# An antibody Fv against a Leptospira leucine-rich repeat protein

The site on this leucine-rich repeat protein from Leptospira posed a problem of mixed chemistry. Its strands displayed a tryptophan and a phenylalanine among aspartates and glutamates, with isoleucines in an adjoining loop. Covering nonpolar side chains is generally favorable, but stripping water from neighboring carboxylates is costly unless they find new partners.

Target sequence: MKIMNLQKIGTLIFLCFLSQLKAEEKGHYQNLTKALKNPTDVQTLDLSNNKLITLPKEIGQLKELEWLSLSKNQLKTLPKEIETLKKLEELFLDDIPVLKSQEKKIQKLLPKAQIDFIEIKK

Starting Fv: VH: QVQLVQSGAEVKKPGASVKVSCKAFGYPFGHRTIHWVRQAPGQGLEWVGWIRAFNGVTNYAQKFQGRVTMTRDTSISTAYMELSRLRSDDTAVYYCARQKRGGNALDIWGQGTMVTVSS VL: DIQMTQSPSSVSASVGDRVTIACRASESIDDKLNWYQQRPGKAPQLLIYATDKLQSGVPSRFSGSGSGTDFTLTINSLQPEDFATYYCQQGYDYRLTFGGGTKLEIK

This is the structural model for those sequences.
Amino acid sequence: MKIMNLQKIGTLIFLCFLSQLKAEEKGHYQNLTKALKNPTDVQTLDLSNNKLITLPKEIGQLKELEWLSLSKNQLKTLPKEIETLKKLEELFLDDIPVLKSQEKKIQKLLPKAQIDFIEIKK
Amino acid sequence: QVQLVQSGAEVKKPGASVKVSCKAFGYPFGHRTIHWVRQAPGQGLEWVGWIRAFNGVTNYAQKFQGRVTMTRDTSISTAYMELSRLRSDDTAVYYCARQKRGGNALDIWGQGTMVTVSS
Amino acid sequence: DIQMTQSPSSVSASVGDRVTIACRASESIDDKLNWYQQRPGKAPQLLIYATDKLQSGVPSRFSGSGSGTDFTLTINSLQPEDFATYYCQQGYDYRLTFGGGTKLEIK
Repeated sequence: MKIMNLQKIGTLIFLCFLSQLKAEEKGHYQNLTKALKNPTDVQTLDLSNNKLITLPKEIGQLKELEWLSLSKNQLKTLPKEIETLKKLEELFLDDIPVLKSQEKKIQKLLPKAQIDFIEIKK
Repeated sequence: QVQLVQSGAEVKKPGASVKVSCKAFGYPFGHRTIHWVRQAPGQGLEWVGWIRAFNGVTNYAQKFQGRVTMTRDTSISTAYMELSRLRSDDTAVYYCARQKRGGNALDIWGQGTMVTVSS
Repeated sequence: DIQMTQSPSSVSASVGDRVTIACRASESIDDKLNWYQQRPGKAPQLLIYATDKLQSGVPSRFSGSGSGTDFTLTINSLQPEDFATYYCQQGYDYRLTFGGGTKLEIK
């Protein structure tokens, strides 16, 4: 087996891995406090399954946010400041029955966003 | 570069199963939905279903209910589609495609995987 | 499921022609209509999303229009690379559906 071919394959795999890590880390957050330290960098925020009871008003500071998951939390309302997220394209509110009952109100706050209220089958 | 790379062509006998993989590069895999679309030779596009990468939620076309299973492994940025109880009319190219944000358009497509079902 | 009907199923045209392809949904889909181009032997590519928005890299000779149930793809001044099959697709429902396709052939 030619040593040069193995080195090229290893280098390509490593470069692909580095590229994927950078893409997955840039603009992606799973912690609201960390996201709020760099609000203009935040393009996606995944807060799913965090036992959240409230979402703080500071969510409205994430002006570049395009994708937000709040699925599988215990939220009873959303702060009105969520409406300032003008770039938000997708919002996931799966498995939050209280919020599903407020679907029309929430959609009015975010008229351009695709908002999902799917109850996940078991 | 953003891309979806699929596993290679498969030849199967009727009654078998096939599992096609779709590996994502260049974007946060866990924040997107992957669709599967097939195309029989000389025919149009047929939607099979989707899977949300971040939580594994699926939705399948009625025609495939009970025969298709879509899964993903977020640690390797890979989606899978498994089709069971194959028959000759399952012969098709199977594409994976990424859902564009804010809608259900499909903005990035894999190269396709030919699945041939024959005796 | 929402049924999508494309017409015509095929069209012959010359380079430089204007071509119009129609797509009808069985119920209102608002502006959630997408168009794809598929060249022979290739995967489909997104052309237009949300009825009239061009995907990045798509030439301005492509345009879309319509609303509700009736939608149109227009190709102004056909180029040799435009001879392909075109599909519409509704993105209104969680379950996507495609039109039957329109094959654009060189006359």

All structures and binding outcomes here were predicted by computer, and none was measured. Numbering is sequential along each chain, not by an antibody scheme. Binder residues are labeled heavy or light, and unlabeled residues belong to the target. Each variant was built on, and compared with, the best design so far, called the template.

## Heavy-chain loops and the acidic patches

Heavy R52L, compared with the starting template, produced far looser predicted binding. Heavy Arg52, in CDR-H2, had rested against Phe92 and formed salt bridges with Asp94 and Asp116. The variant could not be placed reliably, but leucine has no charge to offer those aspartates, which probably explained the loss.

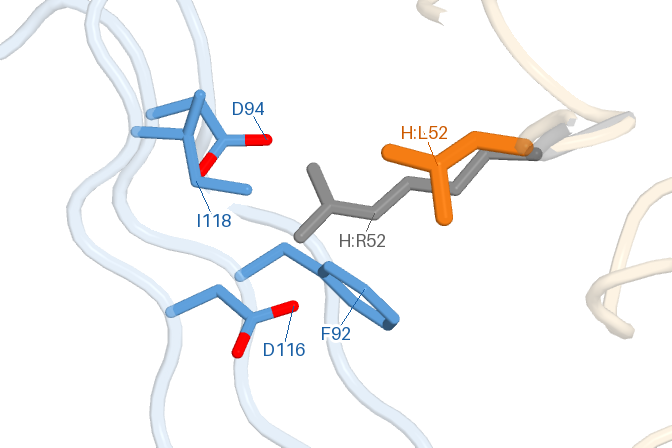
Heavy R52L is laid onto the template's pose near target Phe92, Asp94, Asp116 and Ile118, with the old side chain gray, the new one orange and target residues blue. Each close-up shows one of several predicted models, with close polar atoms joined by dashes; the text goes by what most predictions agree on, which may be fewer bonds.

Per the model, binding after heavy R101K moved neither appreciably up nor down. Heavy Arg101, in CDR-H3, had paired with Glu66 and lain against Trp67, Glu89 and Glu90. Lysine kept the salt bridge and the Glu89 contact, suggesting that charge mattered more here than arginine's broader packing. The template kept its arginine.

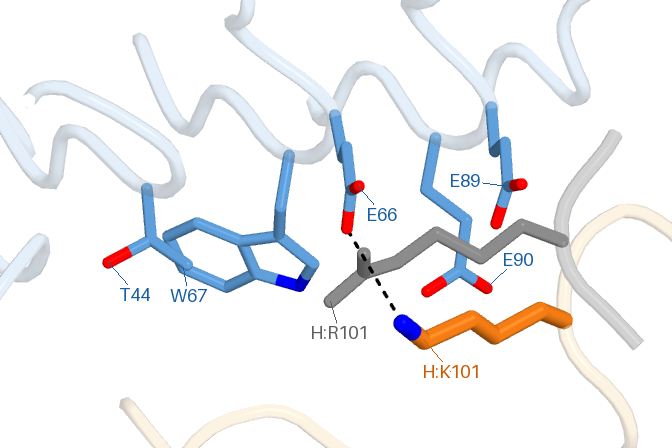
Heavy R101K is shown with target Thr44, Glu66, Trp67, Glu89 and Glu90.

In silico, heavy R52L with heavy N104R lowered affinity. Heavy Asn104 had only grazed Gln114, whereas heavy Arg52 had engaged the aspartates. No dependable structure emerged, but a new positive charge in CDR-H3 apparently could not fully replace the one removed from CDR-H2.

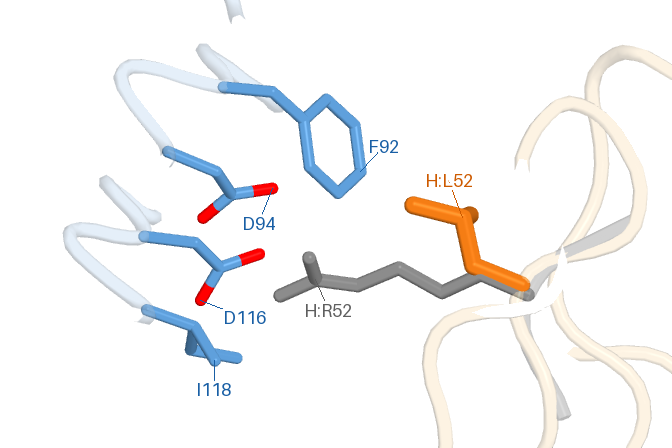
Heavy R52L is shown with target Phe92, Asp94, Asp116 and Ile118.

With heavy H31Y and heavy R52L together, the target was predicted to be held more weakly. Heavy His31, in CDR-H1, had hydrogen-bonded to His28 and Thr44, packed against them and Trp67, and made a backbone hydrogen bond with Trp67. The loss was smaller than with heavy R52L alone, although the pose was too uncertain to show why.

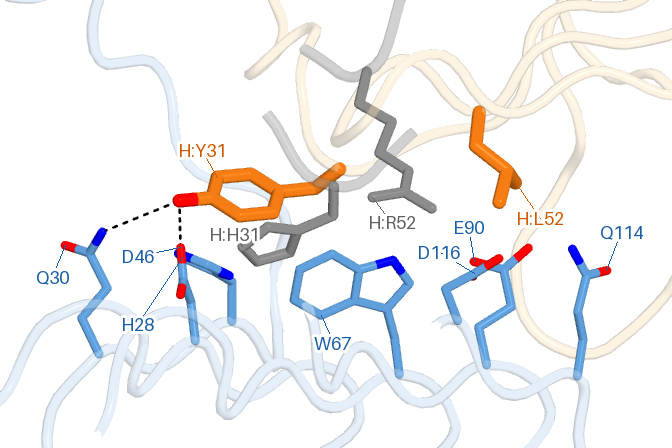
Heavy H31Y and R52L appear with target His28, Gln30, Asp46, Trp67, Glu90, Gln114 and Asp116.

Modeling suggested that, upon heavy H31Q and heavy R101N, the binder lost affinity. Neutral amides replaced both the ring beside His28 and the charge paired with Glu66. Either loss could have mattered, and the new contacts could not be assigned with confidence.

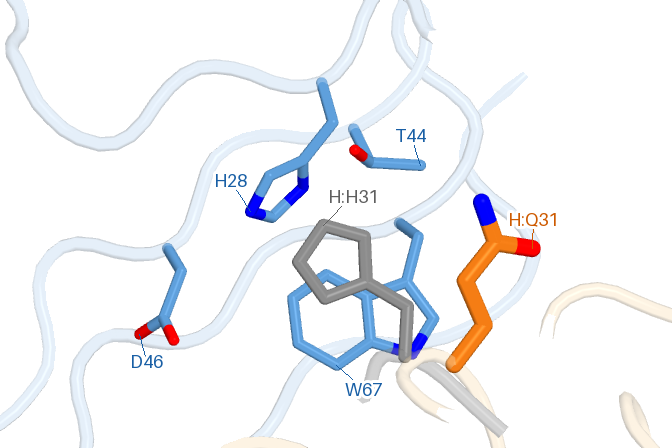
Heavy H31Q is shown with target His28, Thr44, Asp46 and Trp67.

Heavy R52V produced looser computed binding than the template. Its placement was also unreliable, but valine, like leucine, could not pair with Asp94 or Asp116. A nonpolar partner for Phe92 seemed insufficient, and the starting design remained the template.

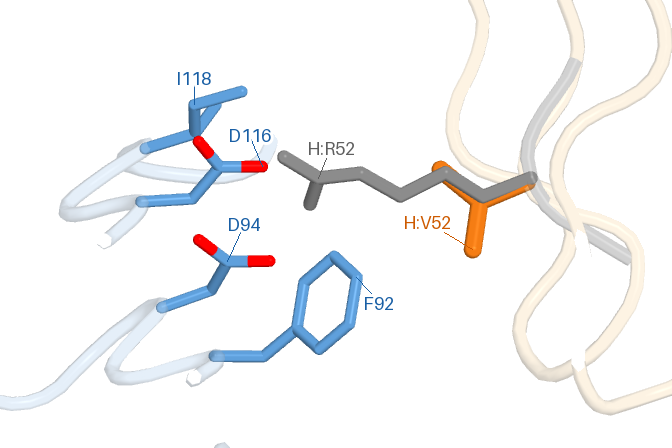
Heavy R52V is laid onto the template's pose near target Phe92, Asp94, Asp116 and Ile118.

## CDR-H3 beside target Gln114 and Asp116

Per the model, binding after heavy N104Y moved upward. Where asparagine had merely brushed Gln114, tyrosine packed against it and hydrogen-bonded to Asp116. A ring tipped with a hydroxyl plausibly suited this polar strand because it could cover surface while donating a hydrogen bond to a carboxylate. This variant became the template.

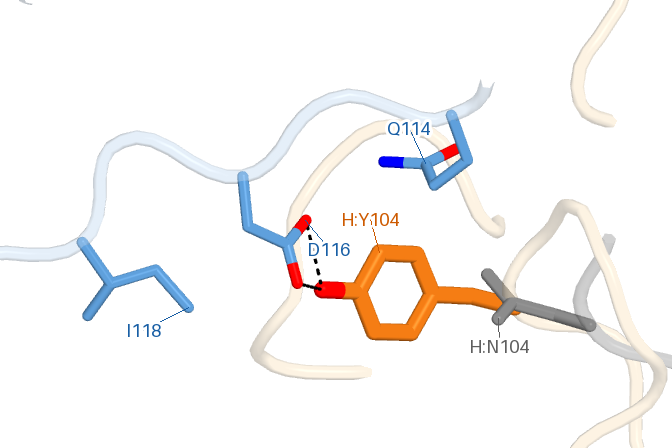
Heavy N104Y is shown with target Gln114, Asp116 and Ile118.

In silico, heavy Y104Q lowered affinity relative to that new template. Glutamine lost the bond to Asp116 and made only glancing contact with Gln114. It can donate hydrogen bonds too, so tyrosine's reach and rigidity probably made the difference. Heavy Tyr104 stayed.

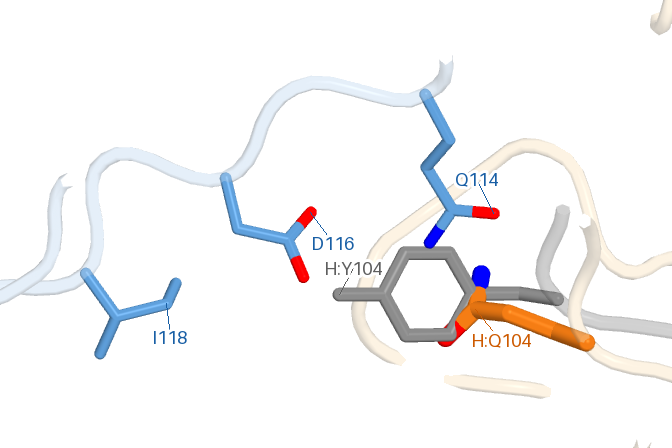
Heavy Y104Q is shown with target Gln114, Asp116 and Ile118.

## Around target Trp67 and Ile118

With heavy H31Y, the target was predicted to be held far more tightly. In this template, heavy His31 had packed against His28 and Thr44 but met Trp67 only through a backbone hydrogen bond. Tyrosine preserved those contacts and added packing against Trp67, so its larger ring likely filled this patch better. The substitution was carried forward alongside heavy N104Y.

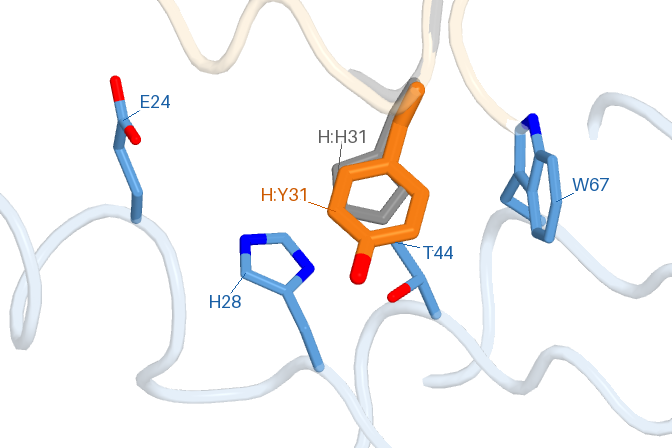
Heavy H31Y is shown with target Glu24, His28, Thr44 and Trp67.

Modeling suggested that, upon light Y94W, the binder lost a great deal of affinity. This CDR-L3 residue leaned on Ile118 both before and after, so the contacts did not explain the drop. The template kept light Tyr94.

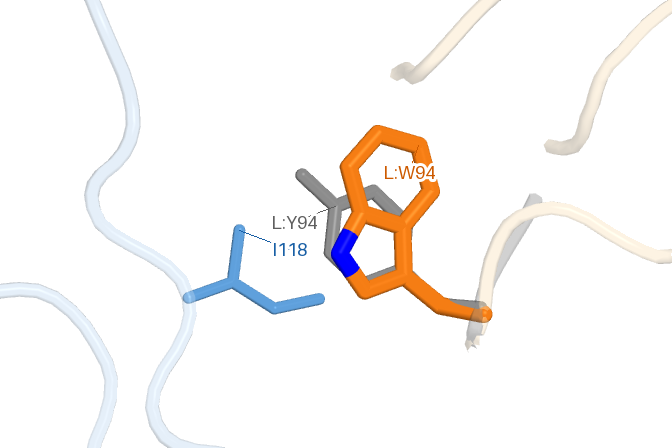
Light Y94W is shown with target Ile118.

Heavy R101F produced far looser predicted binding than the template. By this stage, heavy Arg101 formed salt bridges with Glu66, Glu89 and Glu90. Phenylalanine lay against Trp67, Glu89 and Glu90 but offered no countercharge. Since lysine had been tolerated earlier, the likely cost was covering an acidic cluster without balancing it. Arginine was retained.

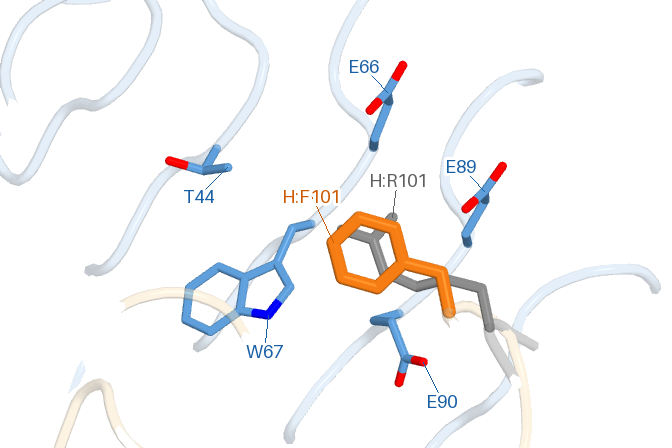
Heavy R101F is shown with target Thr44, Glu66, Trp67, Glu89 and Glu90.

## Across the heavy-chain footprint

Per the model, binding after heavy G30K and heavy G103Y moved upward. Heavy Gly30 had made no lasting contact, and lysine only skimmed Gln30. Heavy Gly103 had lightly touched Glu90 and Gln114, whereas tyrosine made a backbone hydrogen bond with Gln114, as glycine had in the starting design. Elsewhere, heavy Phe54 gained packing against Asp46.

Replacing flexible glycines may have steadied the loops, but neither substitution was tested alone, so neither could take the credit. Both entered the template.

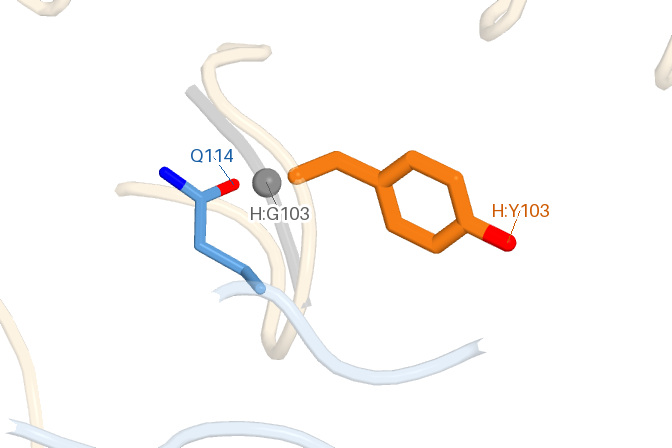
Heavy G103Y is shown with target Gln114.

In silico, heavy R52I with light T51A lowered affinity sharply. Light Thr51, in CDR-L2, had no persistent contact with the target, while heavy Arg52 still engaged Phe92, Asp94 and Asp116. The variant gave no trustworthy pose and was set aside. The earlier single substitutions made the missing arginine the likelier cause, without excluding an effect from the light chain.

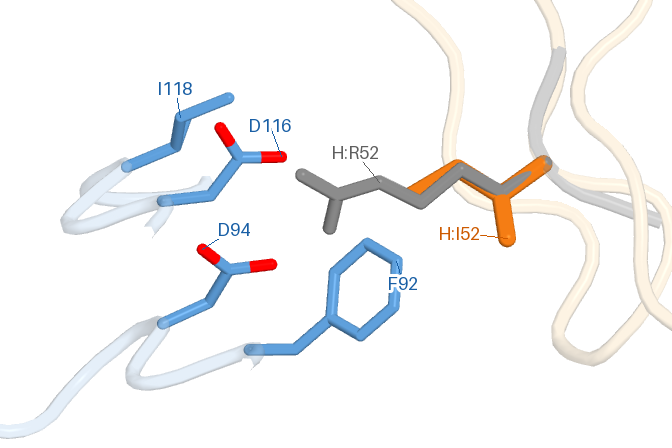
Heavy R52I is laid onto the template's pose near target Phe92, Asp94, Asp116 and Ile118.

With heavy Y31I, the target was expected to be held more weakly. Isoleucine kept the packing against Thr44 and Trp67 and the backbone hydrogen bond, but lost His28, and heavy Phe54 lost its contact with Asp46. A short, branched side chain apparently could not span the patch as tyrosine had, and heavy Tyr31 stayed.

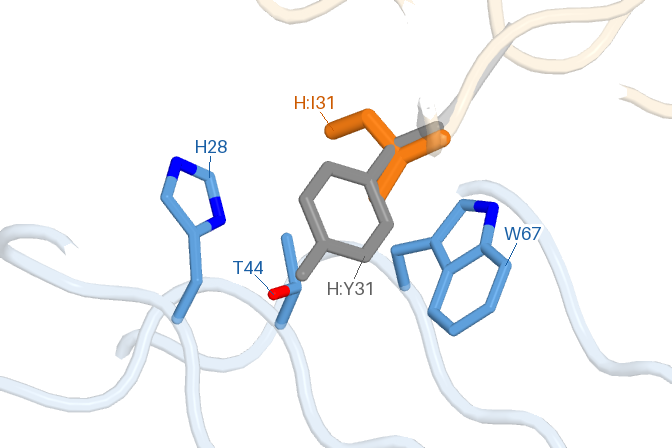
Heavy Y31I is shown with target His28, Thr44 and Trp67.

Modeling suggested that, upon heavy G102D and heavy Y104S, the binder suffered a large loss of affinity. Aspartate gave up glycine's backbone hydrogen bond with Glu90 and scarcely reached Glu89, while serine lost tyrosine's hold on Gln114 and Asp116.

The pose also shifted. Heavy Lys30 gained a salt bridge with Asp46, and heavy Tyr31 gained hydrogen bonds to Gln30 and Asp46, but heavy Trp50 parted from Ile118, heavy Arg52 from Asp94, and heavy Phe54 from Asp46. Repulsion near the glutamates and loss of the ring could each have contributed. The template was unchanged.

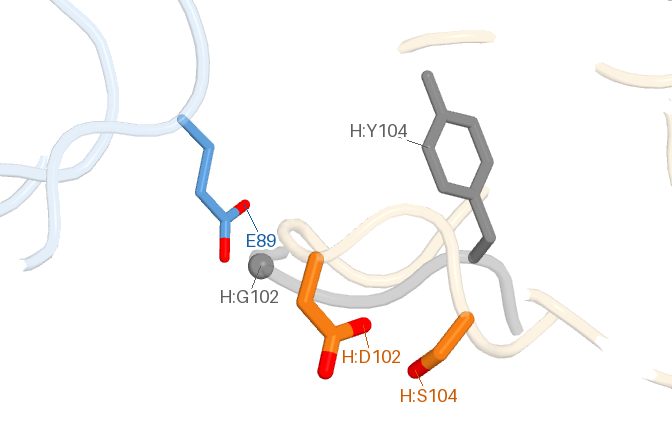
Heavy G102D and Y104S appear with target Glu89, with the old binder laid onto the new pose.

## The whole interface

The best design carried heavy G30K, H31Y, G103Y and N104Y, and its predicted binding was far stronger than that of the start, with a confidently modeled interface.

Final Fv: VH: QVQLVQSGAEVKKPGASVKVSCKAFGYPFKYRTIHWVRQAPGQGLEWVGWIRAFNGVTNYAQKFQGRVTMTRDTSISTAYMELSRLRSDDTAVYYCARQKRGYYALDIWGQGTMVTVSS VL: DIQMTQSPSSVSASVGDRVTIACRASESIDDKLNWYQQRPGKAPQLLIYATDKLQSGVPSRFSGSGSGTDFTLTINSLQPEDFATYYCQQGYDYRLTFGGGTKLEIK

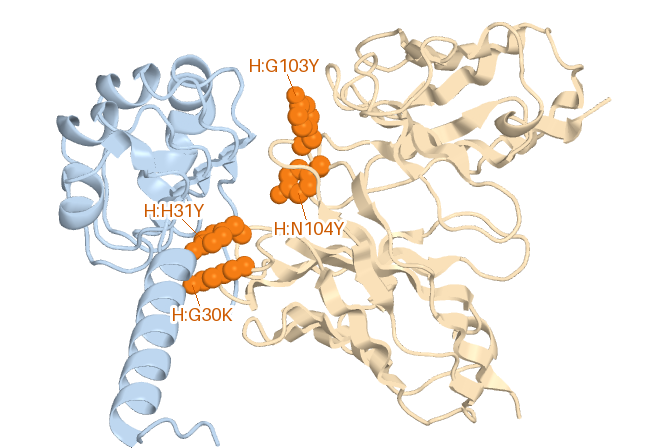
The final complex is shown with the target pale blue, the binder pale orange and the side chains that differ from the start as orange spheres.

The predictions favored positive charge facing the target's acidic patches: arginine at heavy 52 for Asp94 and Asp116, and arginine at heavy 101 for Glu66 and its neighbors, where lysine did about as well in the starting design. They favored tyrosine at heavy 31, spanning His28, Thr44 and Trp67, and at heavy 104, reaching Gln114 and Asp116. Heavy Lys30 and Tyr103 were supported only as a pair. Heavy Trp50, Phe54 and Val57 supplied further packing but were never varied.

The predictions disfavored aliphatic residues at heavy 52, phenylalanine at heavy 101, isoleucine at heavy 31, smaller polar residues at heavy 104, and tryptophan in place of light Tyr94. Less certainly, they argued for keeping heavy Gly102 instead of placing an acid beside the target's glutamates.